# Designing an antibody Fv against a cold-shock protein

A tyrosine stands on a β-strand of this cold-shock protein from a Phycisphaerae bacterium, with other aromatic rings beside it and charged residues nearby. The binder is an antibody Fv with two chains, VH and VL. Nothing here was made or assayed: all structures and outcomes are computed.

Target sequence: MPLGTITRFFKKQGYGYITPDGNDGDYVVVLDEVVSDRLVEFGEGVRVQFEEGDDAMGLRASNVVVLEMPETGLLP

Starting design: VH: QVQLVQSGAEVKKPGASVKVSCKASGYMTRIFIYHWVRQAPGQGLEYMGWIVPFLDKTNYAQKFQGRVTMTRDTSISTVYMEVRRLRSDDTAVYYCATEMTYSVVWGQGTLVTVSS VL: DIVMTQSPSSLSASVGDRVTITCRASQNIGNDLHWYQHEPGKAPKLLIYAANKLQGGVTSRFSGSGSGTDFTLTISTLQPEDFATYYCLQDYDEINTFGGGTKVDIK

Folding the sequences together gives this model.
Amino acid sequence: MPLGTITRFFKKQGYGYITPDGNDGDYVVVLDEVVSDRLVEFGEGVRVQFEEGDDAMGLRASNVVVLEMPETGLLP
Amino acid sequence: QVQLVQSGAEVKKPGASVKVSCKASGYMTRIFIYHWVRQAPGQGLEYMGWIVPFLDKTNYAQKFQGRVTMTRDTSISTVYMEVRRLRSDDTAVYYCATEMTYSVVWGQGTLVTVSS
Amino acid sequence: DIVMTQSPSSLSASVGDRVTITCRASQNIGNDLHWYQHEPGKAPKLLIYAANKLQGGVTSRFSGSGSGTDFTLTISTLQPEDFATYYCLQDYDEINTFGGGTKVDIK
């Protein structure tokens, strides 16, 4: 599953764009496709892993998982 | 670069309907949402509503509920906005618009004139 | 729908003037307020988004402030190209709304 970054997010409409690492074109993500419990913190700059989709309407991300990047050394 | 090209100007009589098209071109990324906005002569910008073609989902400003229908034809990258039961105060320039990653893209506008 | 009350509805100013335009929301909208410039015959141009963030490619003469219900657009030193109509737009709820507009005319 590719990695990417949320490069734009429209909070009220519940959608945004993922720019994949390697930049092969942006994918639309809808909030309903986000499987992480961190929906309140979902926005620009958030790192994600996702499944690629490509249909007649263009590039779409599914099963989007927010990647956790600990800064303070908090461990499981 | 995304461009939004709208259908041409129309003249209608009161009580008729008008359907304005907005065709997207020059894009690889899915356009998620289209907004419709109008401006009557001598008036400000007025928000009408939006369509999310991917989900076939719409919502309309309260003023337009029941008179406006937005639809799509994804095979030609086009959305439509229809106003029914036209009145003279529906005379306006109608715009479609969308937010992209780095910009807001607007159509060129479509003048609809409603006169008897 | 959220009502956006914009004032003044028009003003006259000279090149070099500082211009201040206000917008009030009928409810708390956080920072979900954007400012547009509009000239007849052209598409609206986004100037400020999220209350106080300058859109790329827009001159720093434009600035925005406020949060919640009261918002201000400021043009620090008015230039000839700034004579236009300005609109606030909220996108806090599912339906956007524009303010009534402020026409900035040459004195």
């Amino acid at each position: 599953m590719p990695l990417g970054t949320i490069t734009r997010f429209f909070k009220k409409q519940g959608y945004g764009y993922i720019t994949p690492d390697g930049n092969d074109g942006d994918y639309v993500v809808v909030l309903d496709e986000v499987v992480s419990d961190r929906l309140v913190e979902f926005g620009e700059g958030v790192r994600v892993q996702f499944e690629e989709g490509d249909d007649a309407m263009g590039l779409r991300a599914s099963n989007v998982v927010v990647l956790e990047m600990p800064e303070t050394g908090l461990l499981p | 670069q995304v461009q939004l090209v709208q259908s041409g100007a129309e003249v209608k009589k009161p009580g008729a309907s008008v359907k304005v098209s907005c065709k997207a071109s020059g894009y690889m990324t899915r356009i998620f949402i289209y907004h419709w906005v109008r401006q009557a002569p001598g008036q400000g910008l007025e928000y009408m509503g939006w369509i999310v073609p991917f989900l076939d989902k719409t919502n309309y400003a309260q003023k337009f509920q029941g008179r406006v229908t937005m639809t799509r034809d994804t095979s030609i990258s086009t959305v439509y906005m229809e106003v029914r039961r036209l009145r003279s105060d529906d005379t306006a320039v109608y715009y479609c618009a969308t937010e992209m990653t780095y910009s807001v893209v607007w159509g060129q506008g479509t003048l609809v004139t409603v006169s008897s | 729908d959220i009502v956006m009350t914009q004032s003044p509805s028009s003003l006259s100013a000279s090149v070099g003037d500082r211009v201040t335009i206000t917008c009030r929301a009928s409810q708390n909208i956080g920072n979900d307020l954007h400012w547009y410039q509009h000239e007849p015959g052209k598409a609206p141009k986004l100037l400020i988004y999220a209350a106080n963030k300058l859109q790329g490619g827009v001159t720093s003469r434009f600035s925005g402030s406020g949060s919640g219900t009261d918002f201000t657009l400021t043009i620090s030193t008015l230039q000839p190209e700034d004579f236009a109509t300005y609109y606030c737009l909220q996108d806090y709820d599912e339906i956007n709304t524009f303010g009534g507009g402020t026409k900035v005319d040459i004195k």

That tyrosine is target Y15. Binder residues carry a VH or VL label and are numbered sequentially along each chain, not by an antibody scheme. Each step is made on, and compared with, the working design, the best so far. At first this is the starting design, which has no reliably modelled position on the target.

## Step 1: VH E99T

Problem: What happens when a glutamate in CDR-H3 becomes threonine?

Solution: VH E99T is predicted to bind worse. It removes a negative charge and shortens the side chain, but neither version docks convincingly, so no contact explains the result.

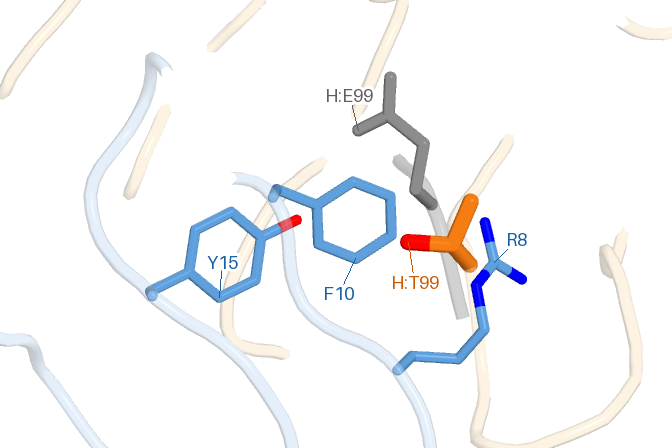
VH E99T near target R8, F10 and Y15, with the old side chain gray, the new one orange and target residues blue. These views use one predicted model apiece and draw its polar contacts as dashes; the description keeps to bonds found in a majority of the models.

## Step 2: VH R30W + F32L + F54L + E99K

Problem: How does the design respond to replacements across all three VH loops?

Solution: Predicted affinity falls. CDR-H1 gains a tryptophan, two phenylalanines become leucine, and VH 99 reverses charge. The placement stays uncertain, and no single replacement can be blamed.

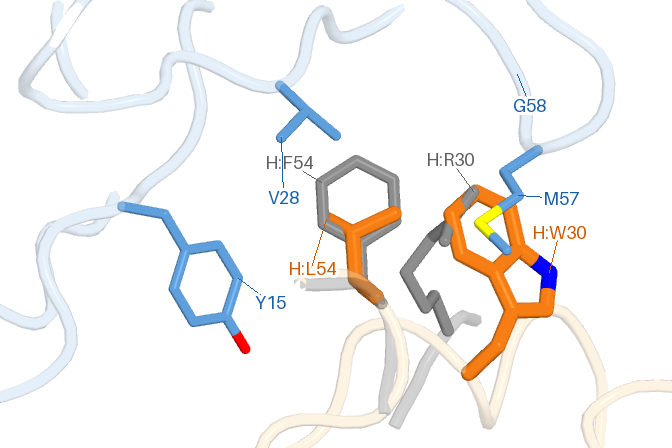
VH R30W and F54L with target Y15, V28, M57 and G58.

## Step 3: VH T29M + F32S + E99W + VL D32R

Problem: What comes of reshaping CDR-H1, putting tryptophan in CDR-H3 and reversing a CDR-L1 charge?

Solution: This variant is a poorer predicted binder. Two acidic side chains go at once, but without a dependable model of the complex their share in the result is unknown.

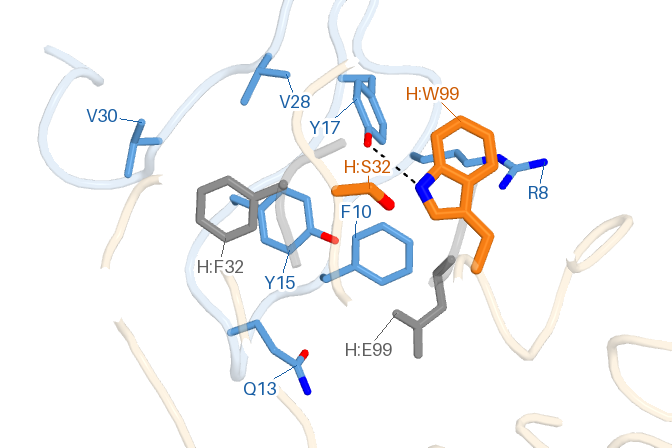
VH F32S and E99W with target R8, F10, Y15 and Y17.

## Step 4: VH T101P

Problem: What does a proline do in CDR-H3?

Solution: VH T101P is predicted to be tolerated, with no real gain. Proline restricts the backbone, yet the Fv still finds no settled position. Threonine stays.

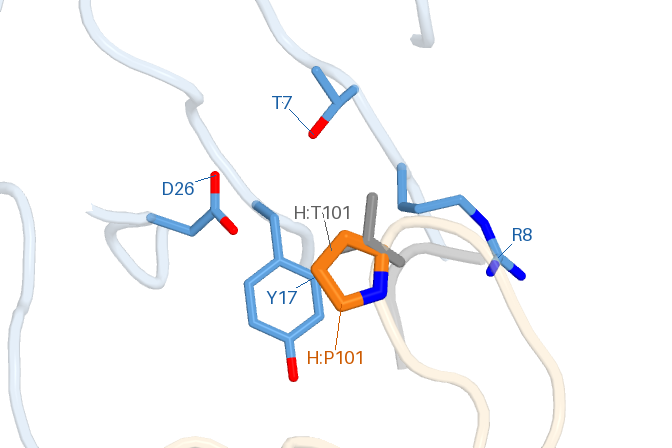
VH T101P with target T7, R8, Y17 and D26.

## Step 5: VH E99L

Problem: How does leucine compare with glutamate at this CDR-H3 position?

Solution: VH E99L is predicted to be damaging. Every variant lacking this glutamate has fared worse, two of them single replacements. That suggests the carboxylate is useful, though no trustworthy contacts yet show why.

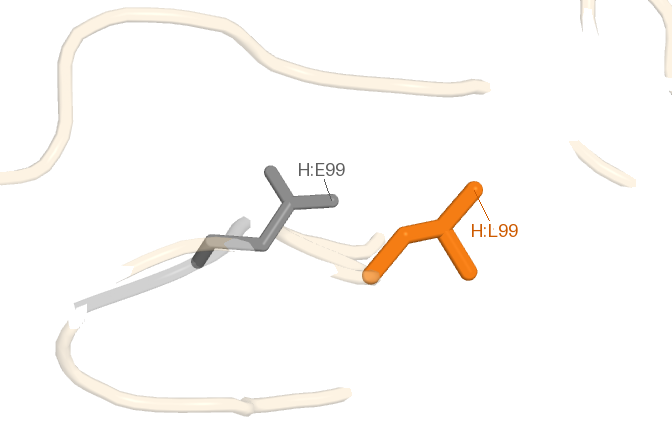
Close-up of VH E99L, with no target residue near enough to be drawn.

## Step 6: VL D91N

Problem: What follows when a CDR-L3 aspartate becomes its amide?

Solution: Predicted affinity drops. Asparagine has nearly the same shape, so the missing charge may be responsible, but the docking is too uncertain to name a partner. The starting design remains the working design.

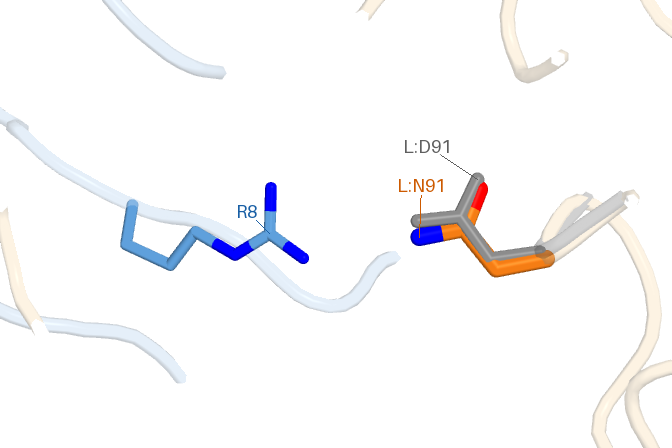
VL D91N with target R8.

## Step 7: VH I33L

Problem: What is the effect of moving one methyl branch in CDR-H1?

Solution: VH I33L is a far better predicted binder and becomes the working design. The complex now has a well-defined arrangement. VH L33 rests against target F10, Q13 and Y15, and its backbone hydrogen-bonds to Y15.

Isoleucine branches next to the backbone, and leucine one carbon further out. That shape plausibly fits between the target's rings while letting the backbone approach, although the isoleucine version offers no reliable contacts for comparison.

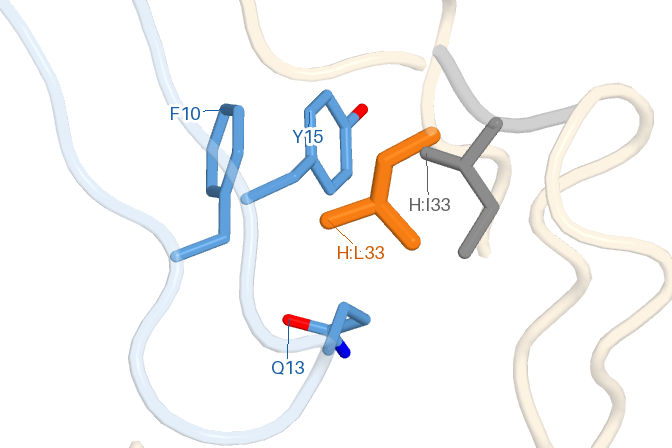
VH I33L with target F10, Q13 and Y15.

## Step 8: VL D32A

Problem: What happens when a CDR-L1 aspartate is trimmed to alanine?

Solution: VL D32A is predicted to bind worse and is dropped. The aspartate forms a salt bridge with target K11, whereas alanine makes no lasting contact.

CDR-H1 also shifts. VH F32 gains packing on target Y15, Y17 and V28, while VH I31 loses its contacts with Y15 and Y17, and VH R30 its hydrogen bond to the target A56 backbone. The lost charge pair is a likely cause of the decline.

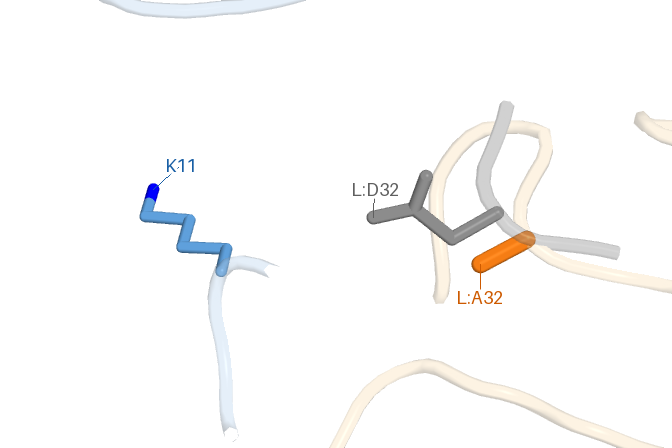
VL D32A with target K11.

## Step 9: VH M100E

Problem: How does an extra acid in CDR-H3 fare?

Solution: Predicted affinity is about unchanged, so methionine stays. It only grazes target R8, and glutamate merely brushes R8, F10 and Y17, forming no salt bridge. CDR-H1 shifts just as in step 8, here without a penalty, which supports blaming that earlier decline on the lost salt bridge.

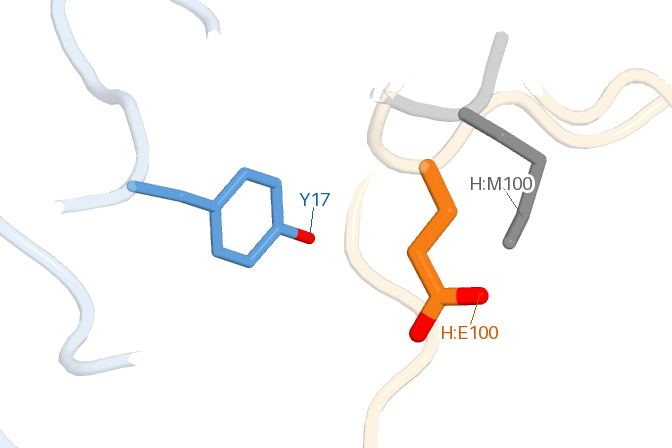
VH M100E with target Y17.

## Step 10: VH Y27W + M28L + VL D32N + D91N

Problem: What results from two hydrophobic swaps in CDR-H1 and two acid-to-amide changes in VL?

Solution: The combination is a far poorer predicted binder, and the defined docking is lost. In the working design, VH Y27 lightly touches target G25 and D26, and VH M28 lies on target Y17. VL D32 and D91 pair with target K11 and K12, respectively. Amides cannot form those salt bridges, a plausible cause, though the VH replacements may contribute.

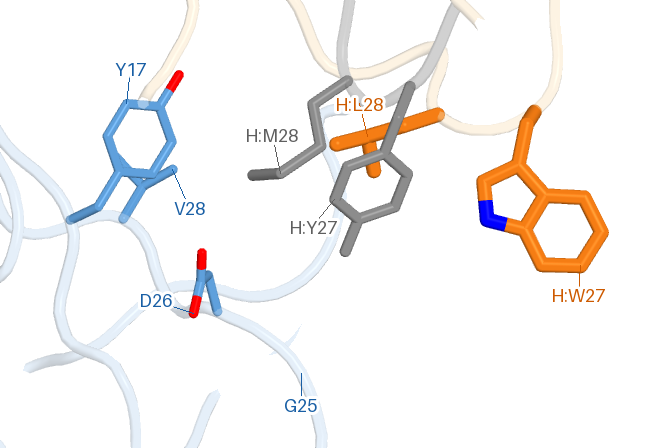
VH M28L and Y27W with target Y17, G25, D26 and V28.

## Step 11: VH T101S

Problem: What changes when this CDR-H3 threonine loses its methyl group?

Solution: VH T101S is predicted to be neutral and is not kept. Threonine skims target T7 and R8, while serine meets Y17 and hydrogen-bonds to D26. Meanwhile VH R30 loses its bond to the target A56 backbone, so the changes may offset each other.

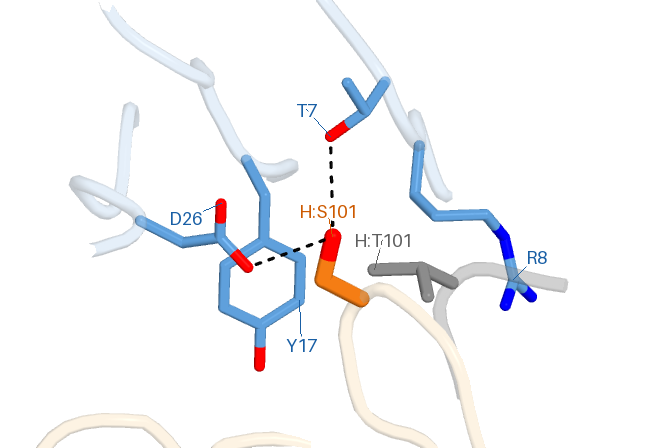
VH T101S with target T7, R8, Y17 and D26.

## Step 12: VH L55F + K57E + VL D91S + E94K

Problem: How does the design take paired replacements in CDR-H2 and CDR-L3?

Solution: Predicted affinity falls sharply, and the Fv can no longer be placed with confidence. Beforehand, VH L55 sits against target Y15 and VH K57 hydrogen-bonds to the target Q13 backbone. VL D91 pairs with target K12, which VL E94 just reaches.

Serine cannot keep the salt bridge, glutamate cannot donate lysine's hydrogen bond, and the new VL lysine may repel target K12. These possible causes cannot be separated.

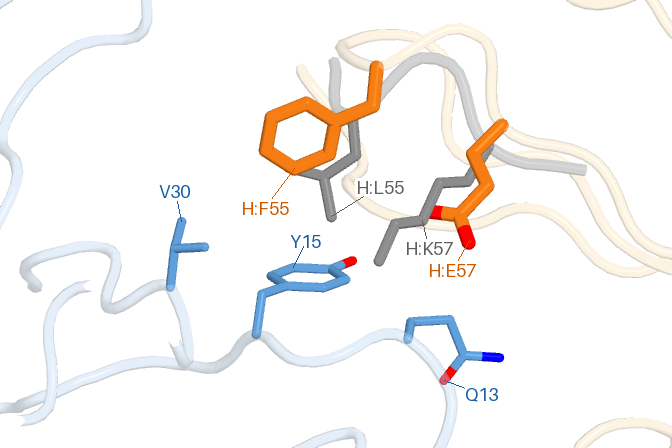
VH L55F and K57E with target Q13, Y15 and V30.

## Step 13: VL D91R

Problem: What does arginine do at this CDR-L3 position?

Solution: VL D91R is predicted to be severely damaging. A positive charge replaces the salt-bridge partner of target K12, and no credible docking remains. Asparagine, serine and arginine here all appear in poorer designs, so the simplest inference is that the position needs its negative charge.

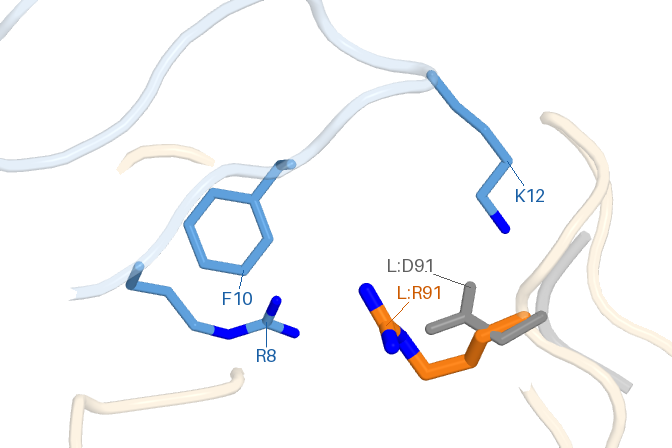
VL D91R with target R8, F10 and K12.

## Step 14: VH I31Y

Problem: What happens when a CDR-H1 isoleucine becomes tyrosine?

Solution: VH I31Y is predicted to bind better and joins the working design. Isoleucine packs against target Y17 and V28, with a backbone hydrogen bond to Y15. Tyrosine keeps the V28 contact and the Y15 bond, and trades the packing on Y17 for a backbone hydrogen bond to it.

Elsewhere, VH Y27 settles against target D26 and bonds to its backbone, and VH E99 meets target R8. VH R30 loses its bond to target A56, and VH F54 leaves target M57. The gain probably reflects a better-seated loop as well as the new ring.

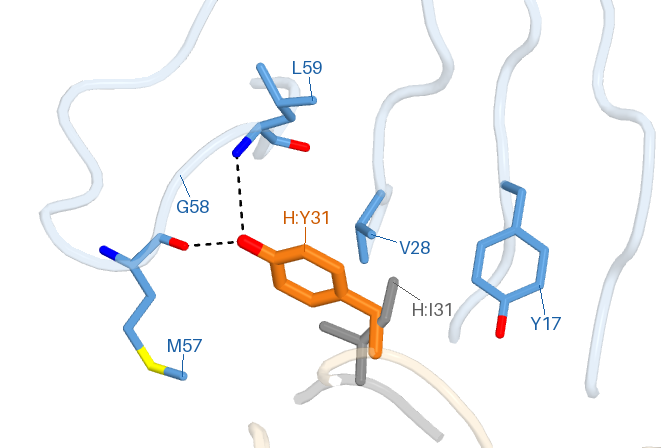
VH I31Y with target Y17, V28, M57, G58 and L59.

## Step 15: VH Y102H

Problem: How does histidine compare with tyrosine in CDR-H3?

Solution: VH Y102H is predicted to bind about equally well, and tyrosine stays. Both rings hydrogen-bond to target E44. Histidine adds packing against E44 and R8, but VH E99 loses its own packing on R8, perhaps an even exchange.

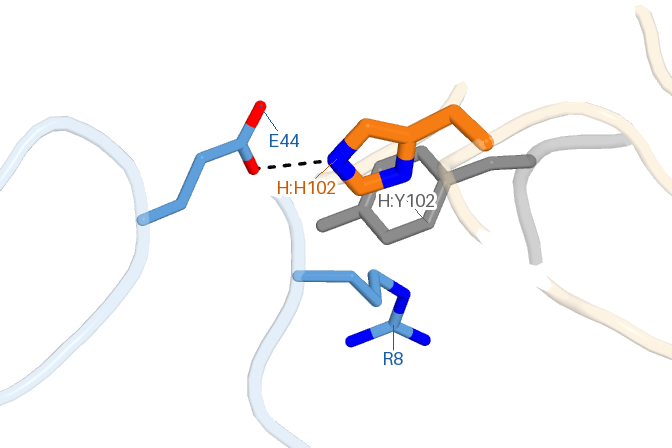
VH Y102H with target R8 and E44.

## Step 16: VH T101W

Problem: What does a large indole do in place of the CDR-H3 threonine?

Solution: Predicted affinity holds level, so the working design is unchanged. Threonine here has no persistent contact. Tryptophan spreads over target T7, R8, Y17 and D26, hydrogen-bonds to T7, and bonds to R8 through its backbone. VH E99 again loses its packing on R8. The contacts do not explain why so much added surface brings no gain.

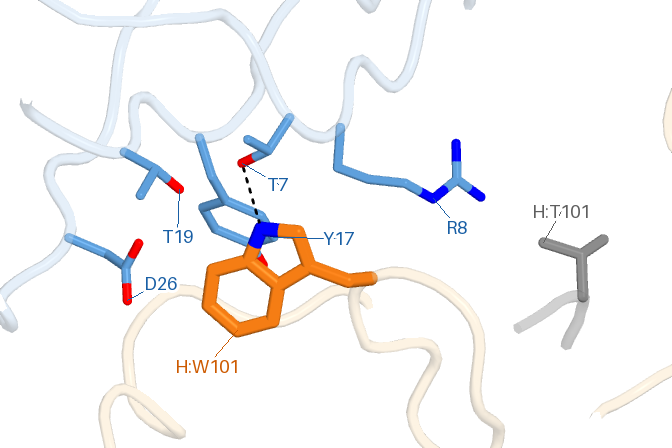
VH T101W with target T7, R8, Y17, T19 and D26.

## Step 17: VH F32A + T101W + Y102H + VL D93A

Problem: What happens when the last two replacements are combined with alanines in CDR-H1 and CDR-L3?

Solution: Predicted affinity rises, and all four replacements are kept. VH W101 and H102 repeat the contacts they make singly. VH A32, like the phenylalanine before it, only skirts target Y15 and Y17. VL D93 just reaches target K12, whereas VL A93 hydrogen-bonds to it through the backbone. VH M100 gains packing on target Y17, and VH E99 loses packing on R8.

Each CDR-H3 replacement is neutral alone and neither alanine is tried alone, so the credit belongs to the set.

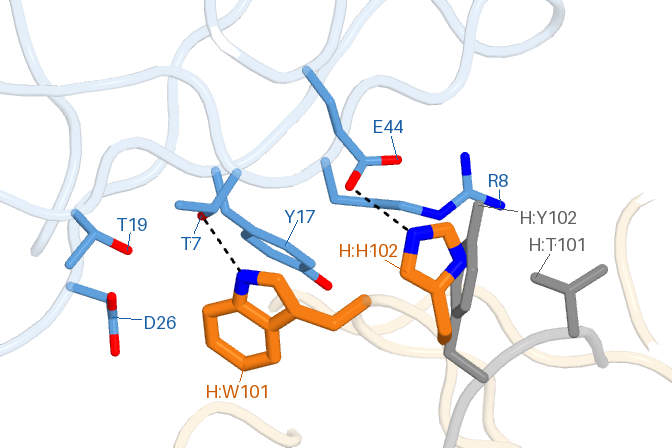
VH T101W and Y102H with target T7, R8, Y17, D26 and E44.

## The final design

The best design overall carries VH I31Y + F32A + I33L + T101W + Y102H + VL D93A. It is a far better predicted binder than the start, with a confidently modelled interface.

Final sequence: VH: QVQLVQSGAEVKKPGASVKVSCKASGYMTRYALYHWVRQAPGQGLEYMGWIVPFLDKTNYAQKFQGRVTMTRDTSISTVYMEVRRLRSDDTAVYYCATEMWHSVVWGQGTLVTVSS VL: DIVMTQSPSSLSASVGDRVTITCRASQNIGNDLHWYQHEPGKAPKLLIYAANKLQGGVTSRFSGSGSGTDFTLTISTLQPEDFATYYCLQDYAEINTFGGGTKVDIK

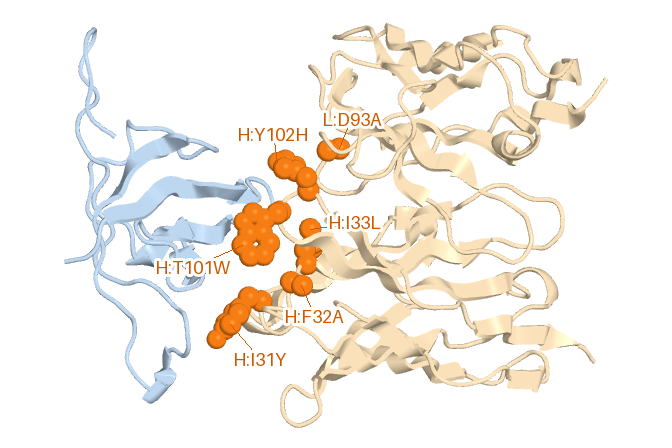
The whole final complex, with the target pale blue, the binder pale orange and side chains that differ from the start as orange spheres.

## What this target wants

The predictions favor hydrophobic packing and backbone hydrogen bonds across target F10, Y15 and Y17. Leucine at VH 33 gives the largest gain, and tyrosine at VH 31 adds more, reaching target V28 and L59 in the final model. VH W50, V52, F54 and L55 supply nonpolar surface over target Q13, Y15, V28 and V30, while VH Y27 and M28 meet target D26.

They also favor acids facing the target's basic residues. In the final model, VL D91 pairs with target K12 and VH E99 with target R8. VL D32 is worth keeping too, although its earlier bridge to target K11 is not among the final contacts. Avoid neutralizing or reversing these charges. Not every acid counts, however: one added at VH 100 brings nothing, and the final design does without VL D93.

VH 101 and 102 are more permissive, accepting small or large side chains at 101 and either ring tried at 102. Extra contacts there do not raise predicted affinity on their own, so tryptophan and histidine are favored only together with the alanines at VH 32 and VL 93.